User: The target is a Lar family restriction alleviation protein from Clostridium symbiosum.

Target sequence: MTQIIEVNNLKPCPFCGGEAELRTQENPFGHMTARITCKRCHCTSPILMEGHTVGFVGKPSRYVSLDECVKAAIERWNLRKGESA

Starting minibinder: SNSNGFIVIPDVDITILDDGTTKIVNVFFMDLDGNKSKVKVVKKADGTITLDLYEVDPDTGDETFLRSRTYKLDTDSDDDLIQAAEMLYQNQ

Folding the sequences together gives this model.
């Protein structure tokens, strides 16, 4: 089930300048996801997935909550470091 | 090499083969730099899903295979197949 959540601090879409929205959705593998999508051209940020990360030496597995995914999606959408350079 | 990973999906093409059970979903992608890609999803009746990612030349349309992934995923949802294609594209 996809939920659309209005977020007032999203920058305009990098493709078309349109208004963006936050979407949360369960993926086909049973994990909740978050991403930002433009309402006009449907440009989307990468899908961020709730769940346990893969652990390895020096970086143990941890749980990433949906709330953390939401915050990261918003931050990534608004972070435009590569737009000028 | 995607610019911040932002993409659009300008087109999705869905075909059911003559056997009535095999579904092919072609999901087309474009990034901020104008690079084009396609994921071809083949879903069989037994729930086997094969996804093949291609780079698409924007001038000629020539397709270069990049990588493949196979799942068992029991779904009737086209949105599930499209999301699986997006996950392959972003290397999840």
């Amino acid at each position: 089930m996809t939920q659309i959540i209005e977020v007032n601090n999203l920058k305009p879409c990098p493709f078309c300048g349109g208004e963006a929205e936050l979407r949360t959705q369960e993926n086909p593998f049973g994990h909740m996801t978050a991403r930002i999508t433009c309402k006009r051209c449907h440009c989307t940020s990468p899908i961020l997935m709730e769940g346990h990360t893969v652990g390895f030496v020096g970086k143990p597995s941890r749980y990433v909550s949906l709330d953390e995914c939401v915050k990261a999606a918003i931050e990534r959408w608004n972070l435009r470091k590569g737009e000028s350079a | 090499s995607n610019s911040n990973g932002f993409i659009v999906i300008p087109d999705v093409d869905i075909t059911i083969l003559d056997d009535g059970t095999t579904k092919i979903v072609n999901v087309f992608f474009m990034d901020l730099d104008g690079n084009k890609s396609k994921v071809k999803v083949v879903k069989k009746a037994d729930g086997t899903i094969t996804l093949d990612l291609y780079e698409v030349d924007p001038d000629t349309g020539d397709e270069t295979f990049l990588r493949s992934r196979t799942y068992k995923l029991d779904t009737d949802s086209d949105d599930d197949l499209i999301q699986a294609a997006e996950m392959l594209y972003q290397n999840q």

Advisor: All structures and binding changes discussed here are computational predictions, not experimental observations.

User: Were the binder to carry N4E, how would it fare against the starting design?

Advisor: Likely on par, so the start remains the incumbent, the best design so far. Binder loop residue Asn4 makes a backbone hydrogen bond to target Arg76, whereas Glu4 only grazes the target's Pro46, Arg76 and Lys81. Binder Met30 gains a contact with target Phe15, which may offset the loss.

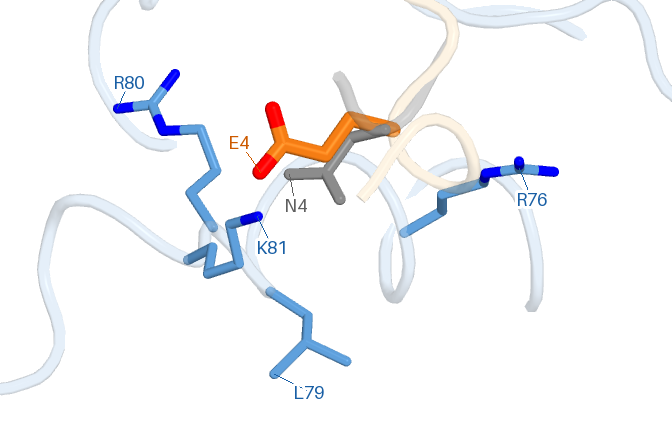
N4E, with the old side chain gray, the new one orange, and target Arg76, Leu79, Arg80 and Lys81 blue. Each close-up shows one of several predicted models, with close polar atoms joined by dashes; the text follows the consensus of the predictions, so the two can differ.

User: Suppose someone swaps in N4S. Is that an upgrade?

Advisor: No, a predicted downgrade. The serine variant has no reliable modelled placement on the target, so the fate of the bond to target Arg76 is unclear, and contacts cannot explain the drop.

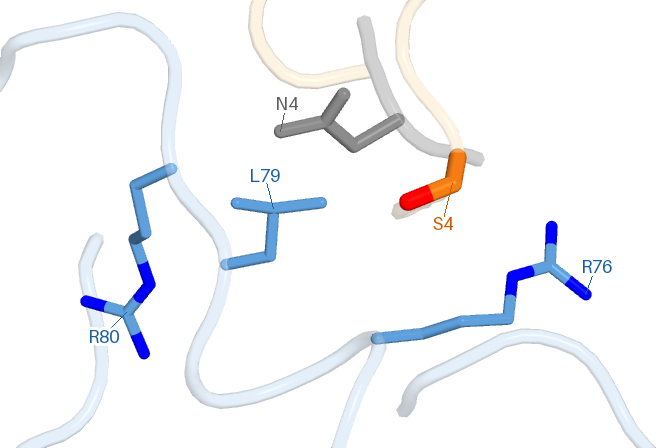
N4S beside target Arg76, Leu79 and Arg80.

User: Would the L32F variant hurt the binder's grip?

Advisor: Yes, predicted binding weakens sharply. Leu32, in a binder loop, rests against target Pro14 and Phe15, and with phenylalanine no dependable complex emerges. Both residues are hydrophobic, so the trouble may be the bulk and rigidity of the ring.

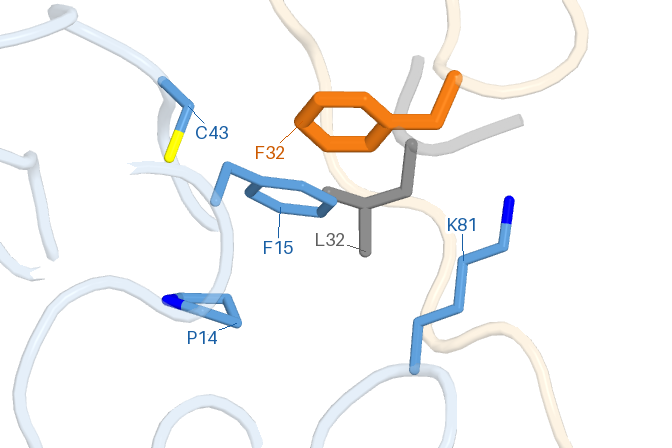
L32F with target Pro14, Phe15, Cys43 and Lys81.

User: How would a binder carrying A84L compare with the incumbent?

Advisor: Likely better, and it becomes the incumbent. Ala84, on the binder's helix, has no consistent contact with the target, while leucine reaches target Pro28 and Phe29. Binder Leu73 loses its contacts with that same pair, which suggests that the helix is the better place from which to cover these nonpolar rings.

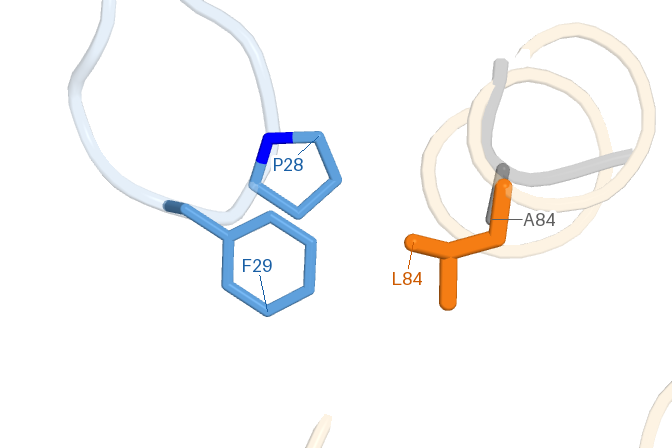
A84L beside target Pro28 and Phe29.

User: With Leu84 in place, is Q83M an upgrade?

Advisor: Yes, a predicted upgrade, so the incumbent now carries A84L and Q83M. Gln83 on the binder's helix lies against target Asn27 and Pro28. Methionine keeps both and adds target Gln25 and Ile47, while binder Asn4 settles against target Arg76. A flexible, nonpolar side chain plausibly fits beside Ile47 better than a polar amide does.

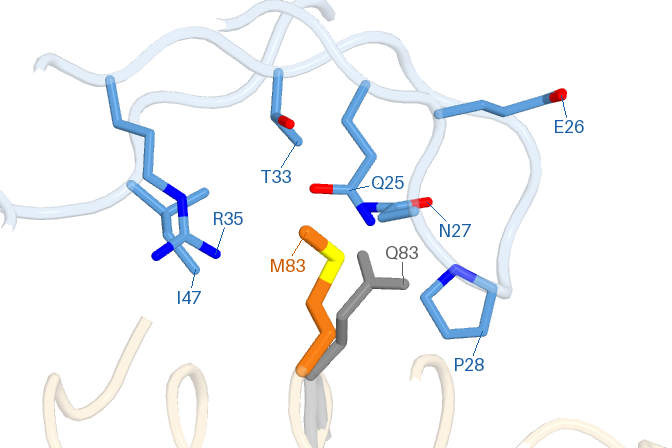
Q83M among target Gln25, Asn27, Pro28, Arg35 and Ile47.

User: Would E86M loosen the binder's hold?

Advisor: Yes, it is expected to weaken binding. Glu86 on the binder's helix forms a salt bridge with target Arg35 and leans on target Ile47. Methionine keeps only the Ile47 contact, so the missing charge pair is a likely cause. Elsewhere, binder Asn4 and Phe6 stop packing against target Arg76, while Phe6 picks up target Cys43 and binder Leu73 regains target Phe29.

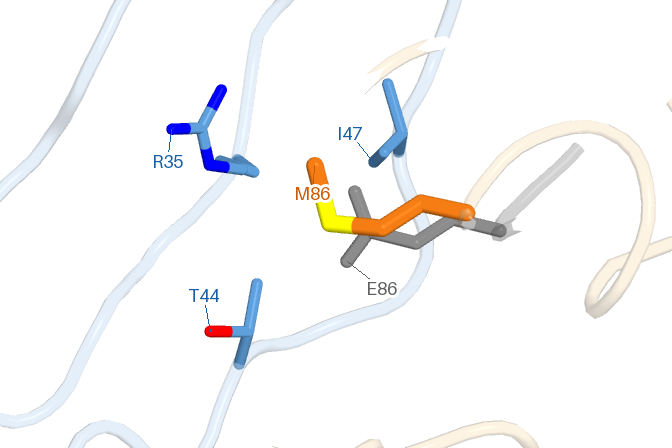
E86M with target Arg35, Thr44 and Ile47.

User: Were the binder to carry D31Q, how would it fare?

Advisor: Likely worse than the incumbent. Asp31, on the binder's second strand, only brushes target Phe15, and glutamine makes no lasting contact. Binder Asn4 and Phe6 also lose their packing against target Arg76. With so little direct contact at stake, the effect may be indirect.

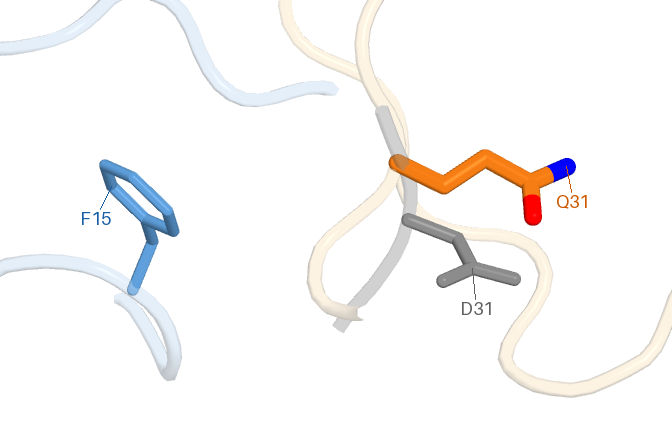
D31Q near target Phe15.

User: Suppose M83E goes in. Does that improve binding?

Advisor: No, it is a large predicted downgrade. Binder Met83 nestles against target Gln25, Asn27, Pro28 and Ile47, but the glutamate variant cannot be placed with any certainty. Burying a charge on this partly nonpolar patch is probably costly, which would fit neutral glutamine being tolerated and methionine preferred.

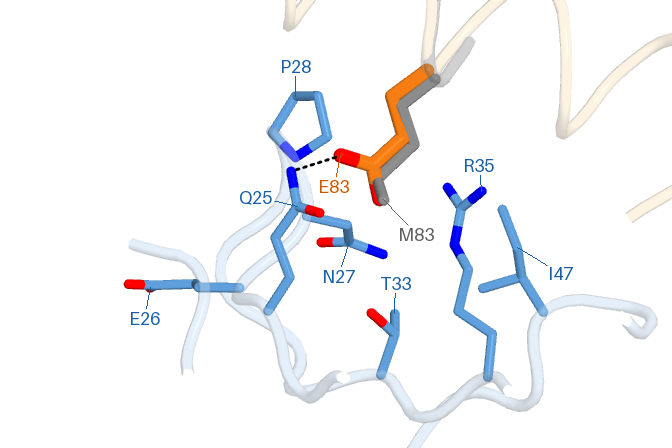
M83E among target Gln25, Glu26, Asn27, Pro28 and Ile47.

User: Would the D31E variant hurt the grip?

Advisor: Yes, modelled binding weakens. Glutamate keeps the charge of binder Asp31 and its glancing contact with target Phe15, though binder Asn4 no longer rests on target Arg76. The contacts explain little, but since glutamine also falls short, aspartate's shorter length may matter.

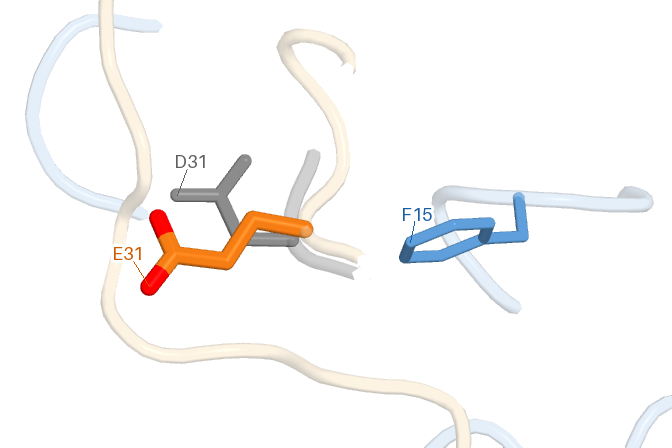
D31E near target Phe15.

User: How would F6L fare relative to the incumbent?

Advisor: Likely on par, so Phe6 stays. This binder loop residue sits among target Pro14, Ser45, Pro46, Arg76, Trp77 and Arg80. Leucine retains Pro14, Ser45 and Trp77 and adds target Cys43, while binder Asn4 loses its packing against Arg76. A smaller hydrophobic group apparently fills enough of the site.

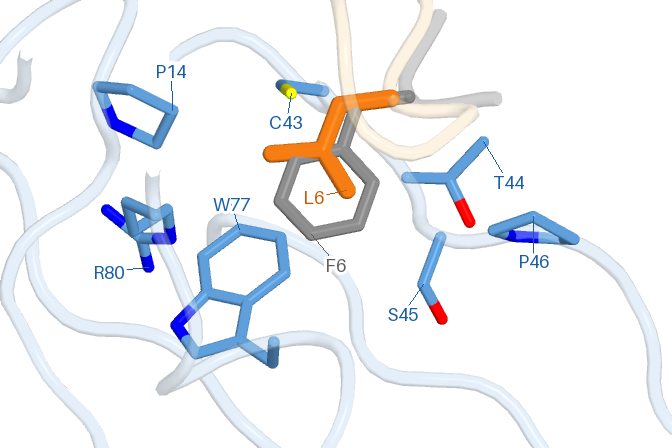
F6L with target Pro14, Cys43, Ser45, Pro46, Trp77 and Arg80.

User: Suppose someone swaps in Q90E. Is that an upgrade?

Advisor: No, a computed downgrade. Gln90 on the binder's helix lies against target Pro46 and Ile47 and hydrogen-bonds to the Ile47 backbone. Glutamate keeps the Pro46 contact and a bond to that backbone but loses the Ile47 packing, and binder Asn4 loses its packing against target Arg76. A neutral amide probably suits these nonpolar neighbors better than a charge.

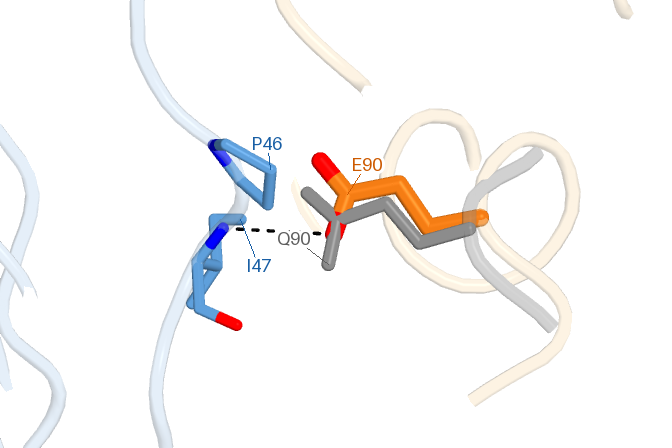
Q90E beside target Pro46 and Ile47.

User: Would F6M weaken the binder's hold?

Advisor: No, predicted binding holds steady, and the incumbent stays. Of binder Phe6's target partners, methionine keeps Pro14, Trp77 and Arg80, and binder Asn4 gains a hydrogen bond to the backbone of target Arg76. Phenylalanine, leucine and methionine all reach Pro14 and Trp77, which may be the contacts that matter most here.

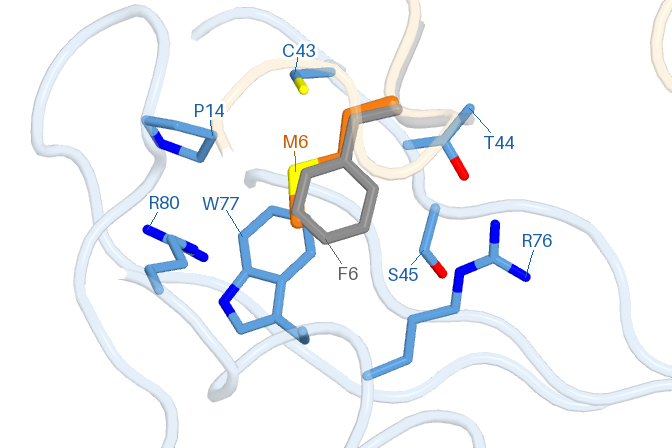
F6M with target Pro14, Ser45, Arg76, Trp77 and Arg80.

User: Were the binder to carry E86A, how would it compare?

Advisor: Likely far worse than the incumbent. Alanine gives up binder Glu86's salt bridge to target Arg35 and scarcely reaches target Ile47. Packing also lapses between binder Met83 and target Asn27, and between binder Asn4 and target Arg76, though binder Leu73 regains target Phe29. Losing both charge and packing may be why alanine costs more than methionine.

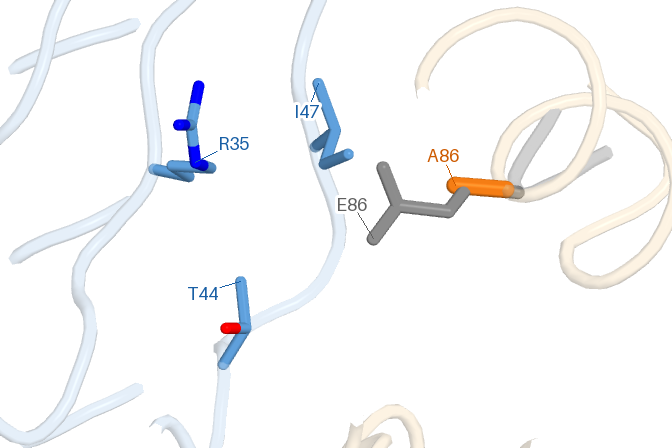
E86A with target Arg35, Thr44 and Ile47.

User: Would swapping in L32Y be an upgrade?

Advisor: No, an expected downgrade. Like binder Leu32, tyrosine contacts target Pro14 and Phe15. However, binder Phe6 comes away from target Pro46 and Arg76, and binder Asn4 stops packing against Arg76. As with phenylalanine, the ring may be awkward to accommodate, here perhaps shifting the loop that holds Phe6.

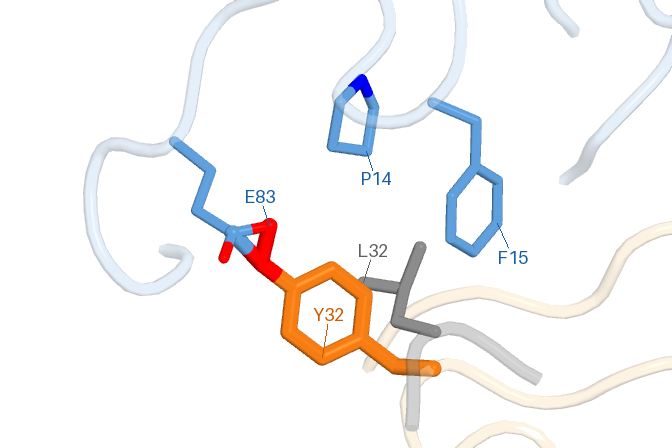
L32Y beside target Pro14 and Phe15.

User: Would the E86I variant hurt the grip?

Advisor: Yes, predicted binding falls steeply. No trustworthy bound arrangement emerges, so the new contacts are unknown. Isoleucine cannot replace binder Glu86's salt bridge to target Arg35, and its branching near the backbone may suit the helix less well than methionine's flexible chain.

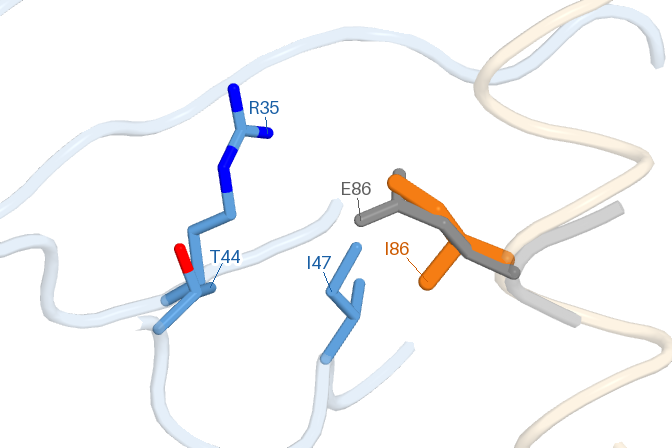
E86I with target Arg35, Thr44 and Ile47.

User: How would a binder with I7Y fare?

Advisor: Likely better, and I7Y joins A84L and Q83M in the incumbent. Binder loop residue Ile7 rests on target Thr44, with a hydrogen bond between their backbones, and tyrosine preserves both interactions. Binder Asn4 gains a hydrogen bond to the backbone of target Leu79. The loop may sit more favorably, but the contacts at position 7 do not themselves explain the gain.

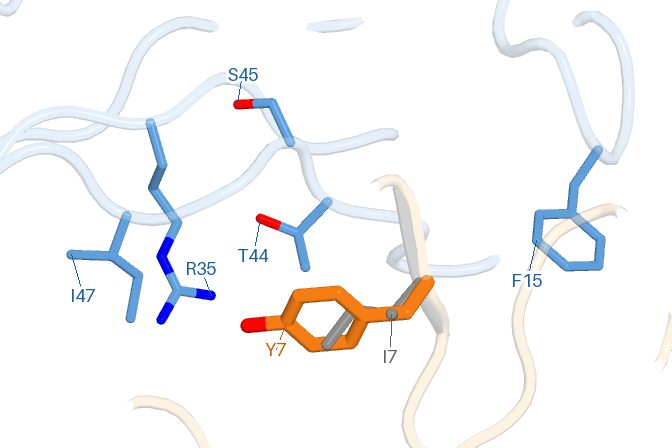
I7Y with target Phe15, Arg35, Thr44, Ser45 and Ile47.

User: Suppose someone swaps in L32M. Is that an upgrade?

Advisor: No, the prediction is more of a wash, so binder Leu32 stays. Methionine covers the same target residues, Pro14 and Phe15. Its flexible, nonpolar chain seems to fit where the aromatic rings struggle.

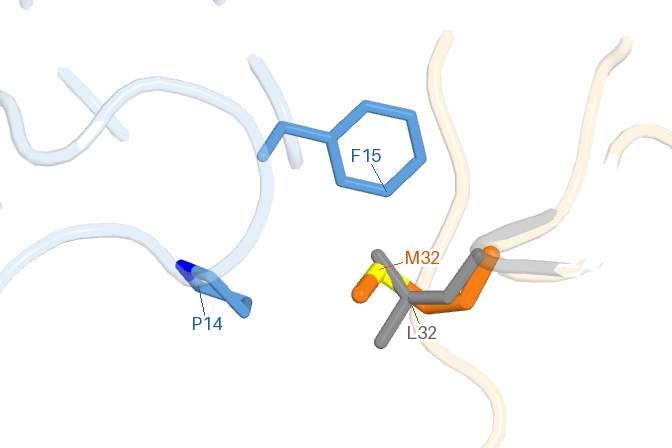
L32M beside target Pro14 and Phe15.

User: Which design comes out best overall?

Advisor: The variant carrying I7Y, Q83M and A84L, which is predicted to bind far better than the start and has a confidently modelled interface.

Its sequence: SNSNGFYVIPDVDITILDDGTTKIVNVFFMDLDGNKSKVKVVKKADGTITLDLYEVDPDTGDETFLRSRTYKLDTDSDDDLIMLAEMLYQNQ

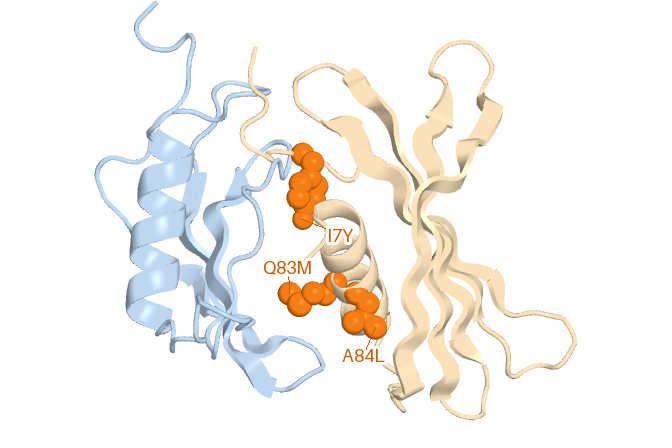
The whole final complex, with the target pale blue, the binder pale orange, and the side chains changed by I7Y, Q83M and A84L as orange spheres.

User: What does this target want from a binder?

Advisor: On the binder's helix, the predictions favor sizeable nonpolar side chains at positions 83 and 84: methionine reaching from target Pro28 to Ile47, and leucine covering target Pro28 and Phe29. They also favor Glu86, pairing its charge with target Arg35, and neutral Gln90 against target Pro46 and Ile47.

In the binder's loops, they favor a hydrophobic residue at position 6 against target Pro14 and Trp77, with phenylalanine, leucine and methionine about equal. Tyrosine is preferred to isoleucine at 7, beside target Thr44, and leucine or methionine suits 32, against target Pro14 and Phe15. Binder Val8, Tyr71, Asp80, Met87 and Gln92 also contact the target, but their preferences are untested.

The predictions argue against a negative charge at binder positions 83 or 90, a nonpolar replacement for Glu86, an aromatic ring at 32, serine at 4, and lengthening Asp31 to glutamate or glutamine.